The target is S-adenosylmethionine decarboxylase from Schwartzia succinivorans.

Target sequence: MDKIVARHLAVDMYGCKPETLEDGVTLRTSLPALLEHAGFHILSAKIQALDETHTAILIILHEGHFSLHMYSNISYVAADLFLCVEGAAPEKLLQNVRSLFHPEKFRTTYLRRGDFTSTTDLKPKVKTRVAPLRRIHNTGAKVIRLLAHRHR

Starting minibinder sequence: NPKYSVKDLLIIVDISKDKDGNQVVTVIIKNKDGDELFDETVTFDDDGDIVDVEIGVDENGEILEVTITVQ

Predicted starting complex, target first:
Amino acid sequence: MDKIVARHLAVDMYGCKPETLEDGVTLRTSLPALLEHAGFHILSAKIQALDETHTAILIILHEGHFSLHMYSNISYVAADLFLCVEGAAPEKLLQNVRSLFHPEKFRTTYLRRGDFTSTTDLKPKVKTRVAPLRRIHNTGAKVIRLLAHRHR
Amino acid sequence: NPKYSVKDLLIIVDISKDKDGNQVVTVIIKNKDGDELFDETVTFDDDGDIVDVEIGVDENGEILEVTITVQ
Repeated sequence: MDKIVARHLAVDMYGCKPETLEDGVTLRTSLPALLEHAGFHILSAKIQALDETHTAILIILHEGHFSLHMYSNISYVAADLFLCVEGAAPEKLLQNVRSLFHPEKFRTTYLRRGDFTSTTDLKPKVKTRVAPLRRIHNTGAKVIRLLAHRHR
Repeated sequence: NPKYSVKDLLIIVDISKDKDGNQVVTVIIKNKDGDELFDETVTFDDDGDIVDVEIGVDENGEILEVTITVQ
């Protein structure tokens, strides 16, 4: 087991349905219920309007924290899930959040936090894109050897 | 002096359905020695497609970030 403190998921949702970005019921009722149904335990929460089209919610969980920013004027939602409890599973929460906002594009970035084995900055030195995996509709495991550009 | 190489990474993408009909996608990344560097699962309630996987590594070849895009 690697010696890391937490897992961090940064979620970007683009093209969210406008009706889901009304901040009253969505943030006050629907989102907390989805967290609880996904097995998370809410300790406290704060909703704050930052302007007429930008509202945030910050939620302290036993398992870490969840935060979310709605940008209603551009149909964008950014969420962060910080997991510091071993065994906590984000999968159902990610599914529930995606279903709540109905985004056209859902992007999840997975980060390690508190990695005491790293000797460098957390900034990636090399980024590699795997070939697009469009239309993966068949069940079954696929093994893809990453054939990145040659080093010179 | 190359300090890291992405050419030896094996990416395993497992796509299945759970009992409720949700699409379950597991992404596992291993180095050439068989060490598991990344293992995360994404679940969708529709048949969304994984359209992109991007991997960021540090100078030692360790995975710092993995970005999965679904449309």

All structures and mutation effects described here come from computational prediction, and none has been measured.

Round 1 makes the binder mutations I15V and F38L, in strands 2 and 4, and E59A, in a loop. The starting design has no reliable placement on the target, so the old residues have no assignable contacts. The combination is predicted to be harmful and is dropped. The variant cannot be placed either, leaving no contacts to explain the result.

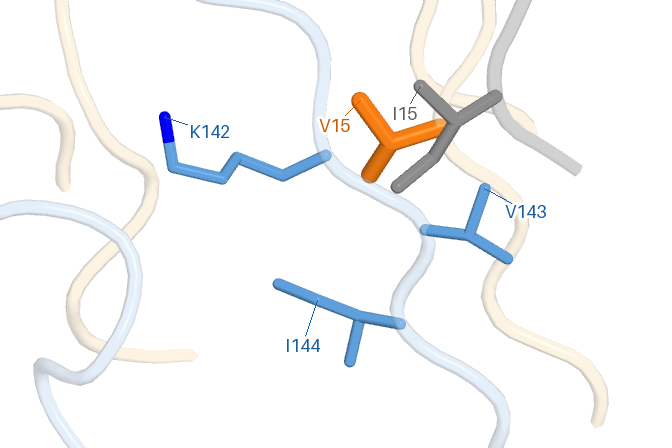
I15V near target K142, V143 and I144, with the old binder laid onto the new pose; the old side chain is gray, the new one orange and target residues blue. Throughout, dashed lines are the polar contacts of just the one model drawn; some don't hold up in repeat predictions, and the text doesn't count them.

Round 2 tries L9R in strand 2 and D52Y in strand 5, again at positions without known partners. The pair is predicted to be deleterious, and the starting design remains the current lead. The binder's position is still uncertain, so the cause is unclear.

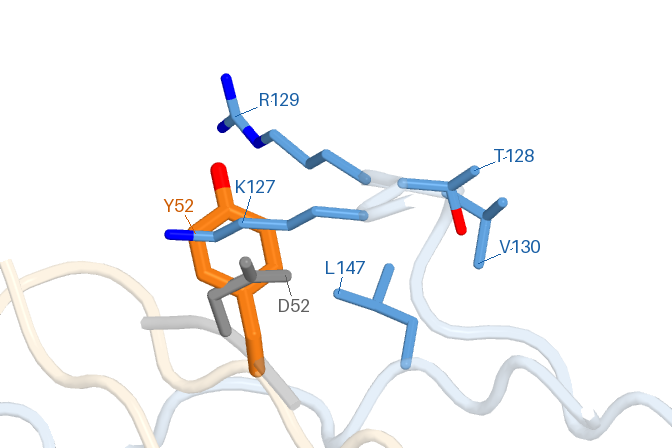
D52Y with target K127, T128, R129, V130 and L147.

Round 3 replaces two polar residues of unknown contacts with hydrophobic ones, E40W in strand 4 and Q71I in strand 6. The modelled interface deteriorates, and both are discarded. The added nonpolar surface produces no dependable docking arrangement.

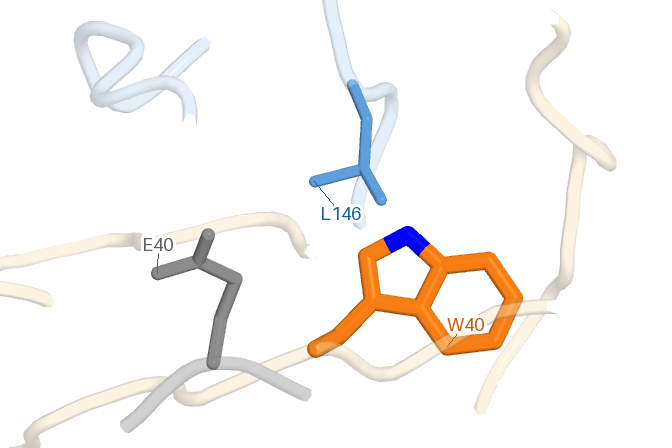
E40W near target L146, with the old binder laid onto the new pose.

Round 4 combines P2H in strand 1 with K7D, a charge reversal in a loop. Neither old residue has a defined partner. The modelled interface improves, and this variant becomes the current lead. The binder now settles on the target, where D7 forms a salt bridge with target K142 and H2 grazes target A148. An acid plausibly suits K142 better than another lysine would, although the two mutations' contributions cannot be separated.

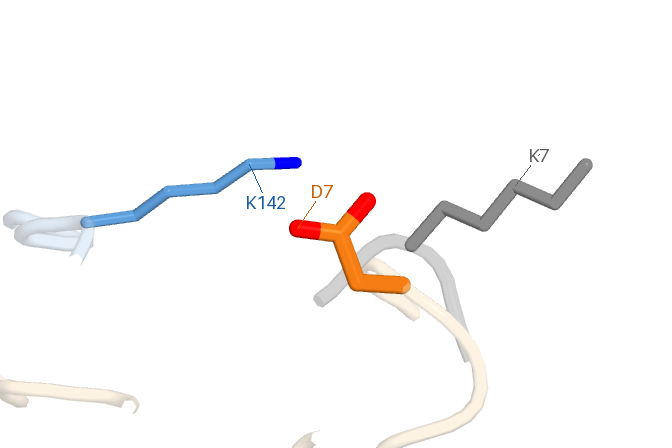
K7D and target K142, with the old binder laid onto the new pose.

Round 5 makes F38W and I68L. Both old residues rest against target Y110, and I68, in strand 6, also pairs its backbone with target T108. The change is predicted to be damaging and is not kept. The binder loses its reliable placement. A larger ring or a differently branched side chain may fit poorly around Y110, and either could be responsible.

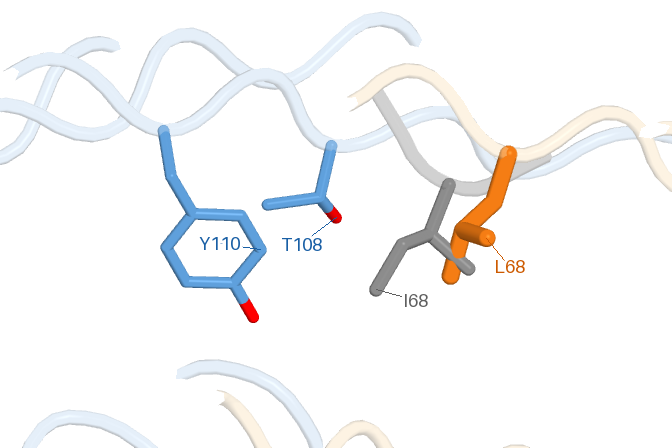
I68L with target T108 and Y110, the variant laid onto the earlier design's pose.

Round 6 changes neighbors in strand 4 with V42Q and T43I. V42 lies against target F106 and Y110, and T43 against target Q95, in a helix. The modelled interface improves greatly, and both mutations are carried forward. Q42 contacts target L94 and hydrogen bonds to target T108 and Y110, while I43 stays on Q95. Glutamine's longer, amide-tipped side chain offers hydrogen bonds that valine's cannot, a likely source of the gain. Isoleucine may also contribute through its larger nonpolar surface.

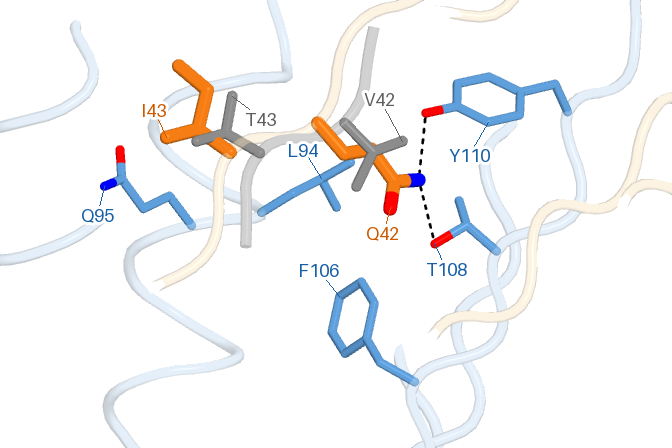
V42Q and T43I among target L94, Q95, F106, T108 and Y110.

Round 7 tests I50D in strand 5 and E65S in strand 6. I50 only brushes target L147, A148 and H149, while E65 sits against target T109. The pair is predicted to be neutral, so the current lead stands. D50 hydrogen bonds to H149, and binder Y4 gains a hydrogen bond to the L147 backbone, but the short S65 merely skims target T109 through L111. Gains and losses may cancel.

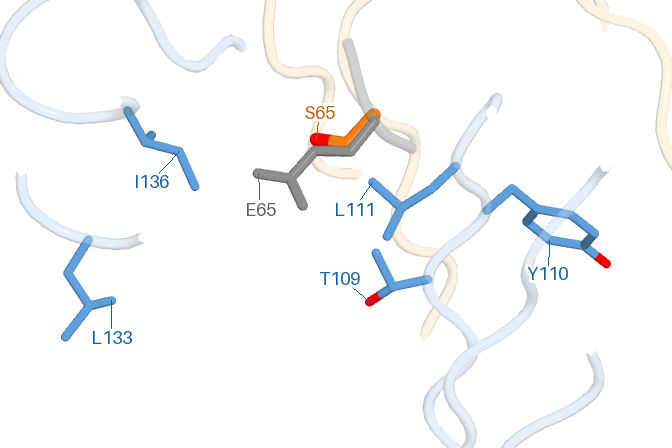
E65S with target T109, Y110, L111, L133 and I136.

Round 8 introduces G48A in a loop, with D52E and V57L in strand 5. G48 has no consistent contact, D52 lies against target R145 and forms a salt bridge with it, and V57 pairs its backbone with target K142. The set is predicted to be beneficial and joins the current lead. E52 keeps its R145 contacts and also reaches target L147. L57 retains the backbone bond and adds packing against target K142 and I144. A48 lightly touches target R98 and R150, and binder Y4 hydrogen bonds to the L147 backbone. The longer side chains probably help by covering more of the target strand while preserving existing bonds, though no single mutation is isolated.

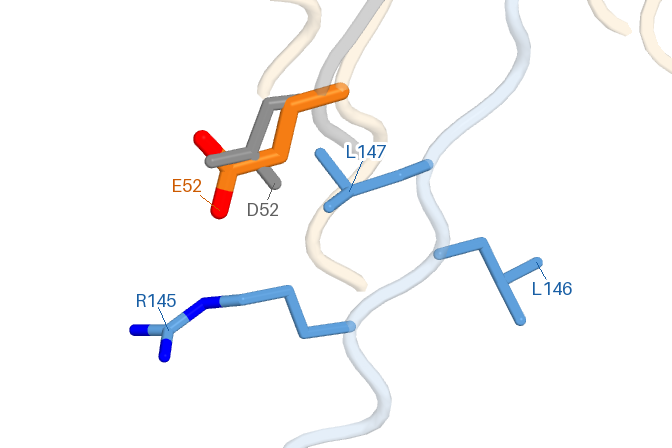
D52E beside target R145, L146 and L147.

Round 9 makes E40V and E65I. Binder E40 forms a salt bridge with target R7 and rests on target Y110, close to the like charge of target E91. E65 contacts target T109 and L111. The modelled interface deteriorates sharply, and the pair is rejected. The binder docks differently, with V40 retaining only Y110 and I65 only L111. These hydrophobic, β-branched side chains may disfavor the earlier arrangement, but the shift makes it hard to blame any one lost contact.

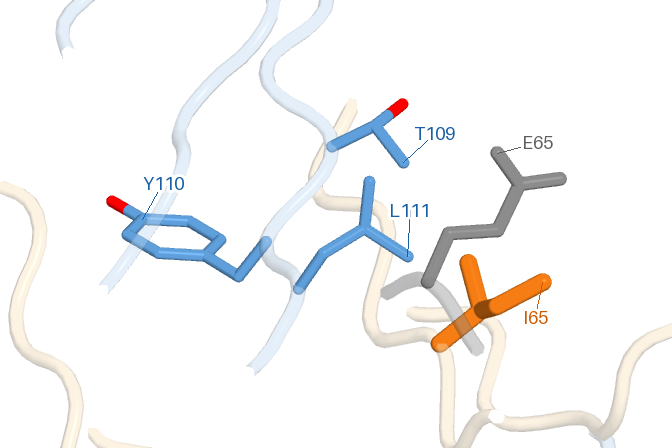
E65I with target T109, Y110 and L111, the old binder laid onto the new pose.

Round 10 pairs N1S, at a terminus with no persistent contact, with G56V in strand 5, where glycine just reaches target K142. The mutations are predicted to be harmless, but bring no gain and are not adopted. S1 remains free, and V56 only grazes target A141 through V143. Binder E54 gains packing on V143 while E65 loses it on target L111. Neither mutated side chain seems to contribute much.

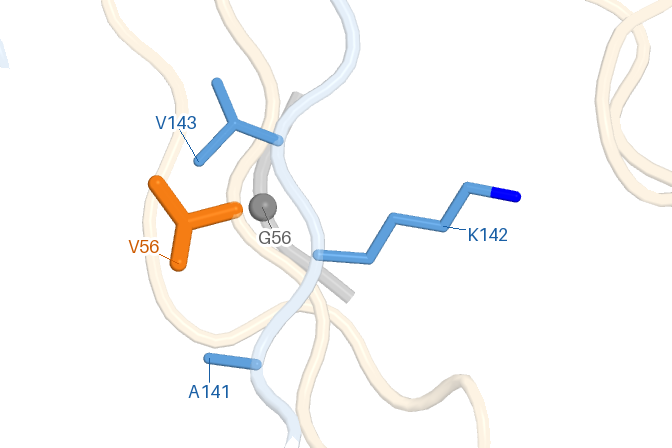
G56V beside target A141, K142 and V143.

Round 11 tries E59D and E65Y. The loop residue E59 has no regular partner, whereas E65 lies across target T109 and L111. The modelled interface is essentially unchanged, as is the current lead. D59 brushes target G140 and A141, and Y65 keeps glutamate's partners, suggesting that position 65 needs no charge. Elsewhere, binder E54 gains packing on target V143 but loses its salt bridge to target R107, and E52 loses packing on target R145.

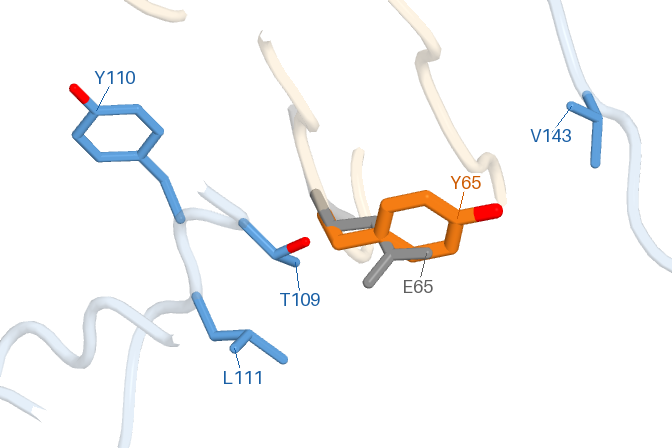
E65Y with target T109, Y110, L111 and V143.

Round 12 makes L9N and E40Q. L9 lightly touches target I144, and E40 bridges to target R7 while resting on target Y110. The pair is predicted to be harmful and is set aside. Q40 keeps Y110 without the salt bridge, and N9 has no lasting contact. Binder H2 and D49 also lose hydrogen bonds to the backbone of target H149 and R150, and I15 leaves target A148. This wider loosening may matter more than the missing charge.

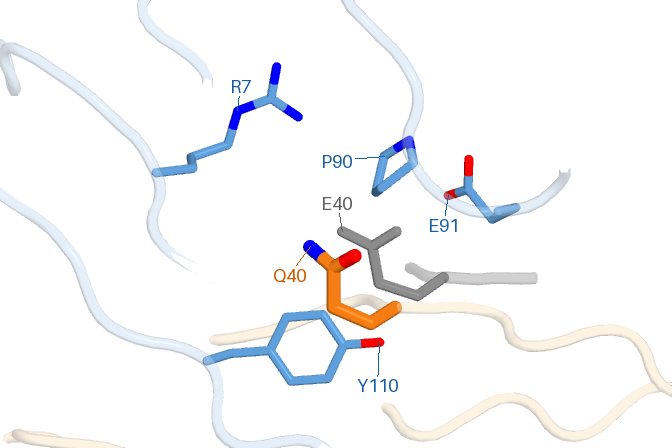
E40Q with target R7, P90, E91 and Y110.

Round 13 replaces two acids through E40T and E52K. E40 engages target R7 and Y110, while E52 forms a salt bridge with target R145 and contacts target L147. The result is predicted to be strongly deleterious, and the current lead is retained. The variant has no trustworthy placement. Lysine would face a like charge at R145, so repulsion is a reasonable suspect, but the β-branched threonine at 40 may share the blame.

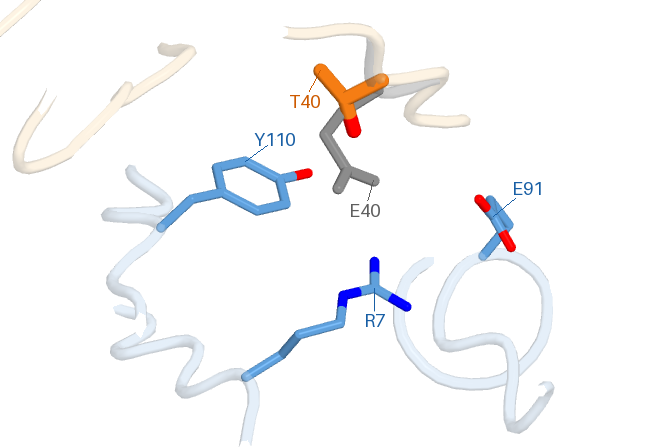
E40T with target R7, E91 and Y110, the variant laid onto the earlier design's pose.

Round 14 tests F38Y and D45E. F38 leans on target Y110, and D45, in a loop, hydrogen bonds to target S99. Together they are predicted to be severely damaging and are discarded. Both new residues keep those partners, yet binder Q42 loses its hydrogen bond to Y110, and I68 loses its packing there. The cost may therefore be indirect: even a conservative substitution can preserve its own contact while disturbing others.

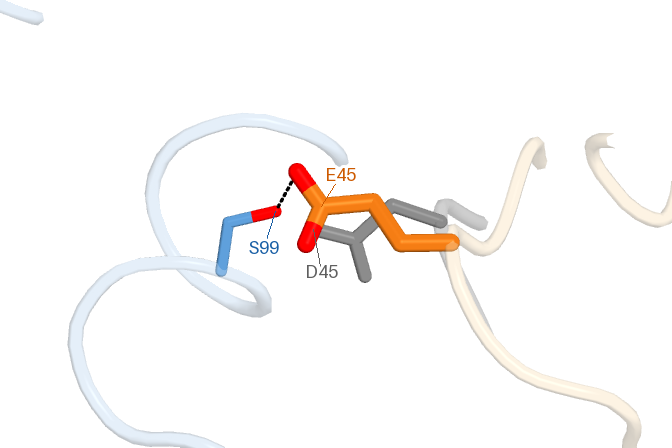
D45E and target S99.

Round 15 combines V13T, E40A and E54S. V13, in strand 2, contacts target A148; E40 engages target R7 and Y110; and E54, in strand 5, forms salt bridges with target R107 and R145. The set is predicted to be tolerated, without displacing the current lead. T13 has no stable contact, A40 keeps Y110, and S54 only skims target V143 through R145. Binder V53 gains packing on target L146, while H2 loses its contacts and Y4 its hydrogen bond. The contacts do not explain why so much loss costs so little, but the E40 and E54 salt bridges appear dispensable in this combination.

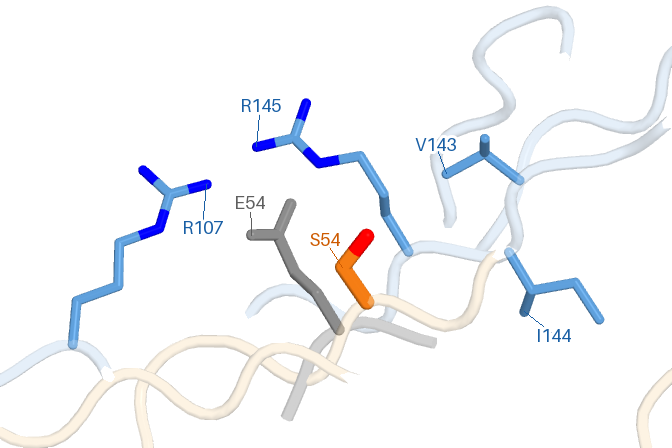
E54S with target R107, V143, I144 and R145.

Round 16 makes I50V and V70Y. I50 rests against target H149, and V70, in strand 6, pairs its backbone with target F106. The modelled interface deteriorates markedly, so neither is kept. Y70 preserves the backbone bond and adds packing on target R98 and F106, while V50 only grazes target A148. Binder H2 loses its hydrogen bond to H149, and I15 and E52 lose packing on target A148 and R145. The bulky tyrosine may displace the binder, or the shorter valine may leave the H149 region poorly supported.

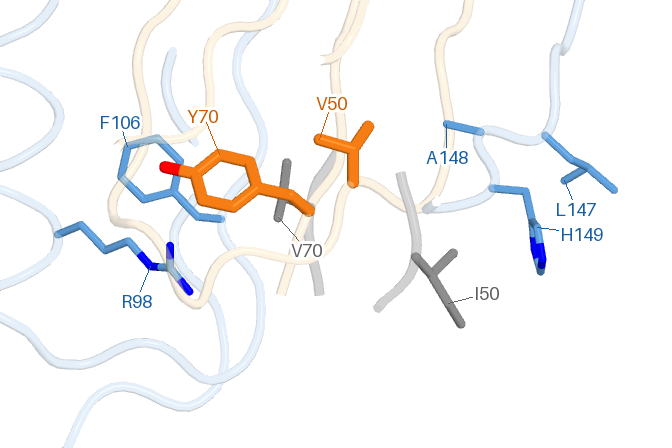
V70Y and I50V with target R98, F106, L147, A148 and H149.

Round 17 tries V13I, Q23N and E65S. V13 sits on target A148, Q23 in strand 3 just reaches target R150, and E65 contacts target T109 and L111. The combination is predicted to be neutral and is not carried forward. I13 and N23 keep their predecessors' contacts, S65 only brushes target T109 through L111, and binder E54 gains packing on target V143. As in round 7, a long side chain at 65 seems unnecessary.

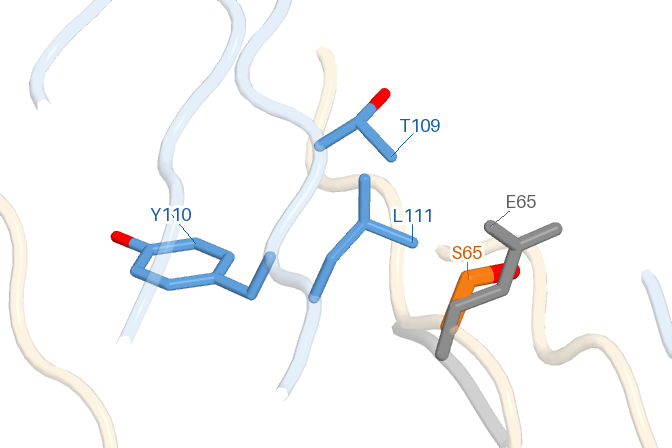
E65S beside target T109, Y110 and L111.

The best design overall is the lead from round 8, carrying P2H, K7D, V42Q, T43I, G48A, D52E and V57L. Its modelled interface is confidently predicted and greatly improved over the start.

Final sequence: NHKYSVDDLLIIVDISKDKDGNQVVTVIIKNKDGDELFDETQIFDDDADIVEVEIGLDENGEILEVTITVQ

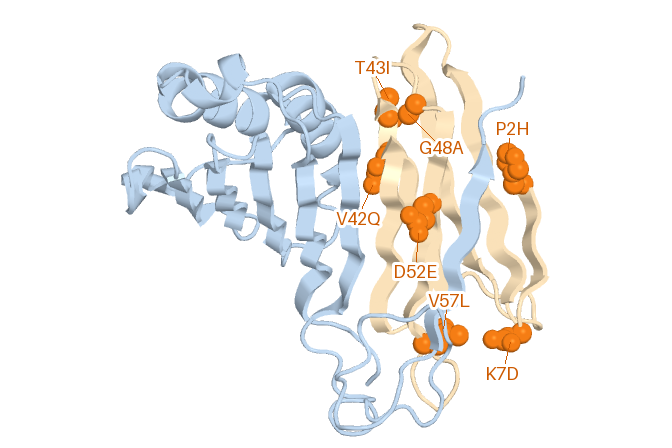
The final complex, with the target pale blue, the binder pale orange and side chains that differ from the start as orange spheres.

The predictions favor a binder that pairs backbone to backbone with two target strands: binder strand 5 along target K142 to R150, and strand 6 along target F106 to Y110. Beside the first pairing, nonpolar or aromatic side chains at binder Y4, V6, I11, V13, I15 and L57 cover target I144, L146 and A148. Acids suit the many basic residues of this site, with binder D7, D46, D47 and E52 meeting target K142, R98, R150 and R145, respectively.

Around target Y110, the favored arrangement is binder F38 and I68 for packing and Q42 for hydrogen bonding, with I43 and D45 engaging the target helix at Q95 and S99. Glutamate suits binder position 40, although alanine is tolerated in one combination. Binder positions 1, 13, 23, 54, 56 and 59 accept the substitutions tried on a docked lead, and 65 accepts serine or tyrosine.

Because mutations were always tested in groups, the warnings apply to combinations. The predictions disfavor those that put lysine at binder position 52 opposite target R145, place valine, threonine or glutamine at 40, enlarge F38 while altering I68 or D45, or enlarge V70 while trimming I50. They favor added reach and hydrogen bonding that leave both strand pairings and the cluster around target Y110 intact.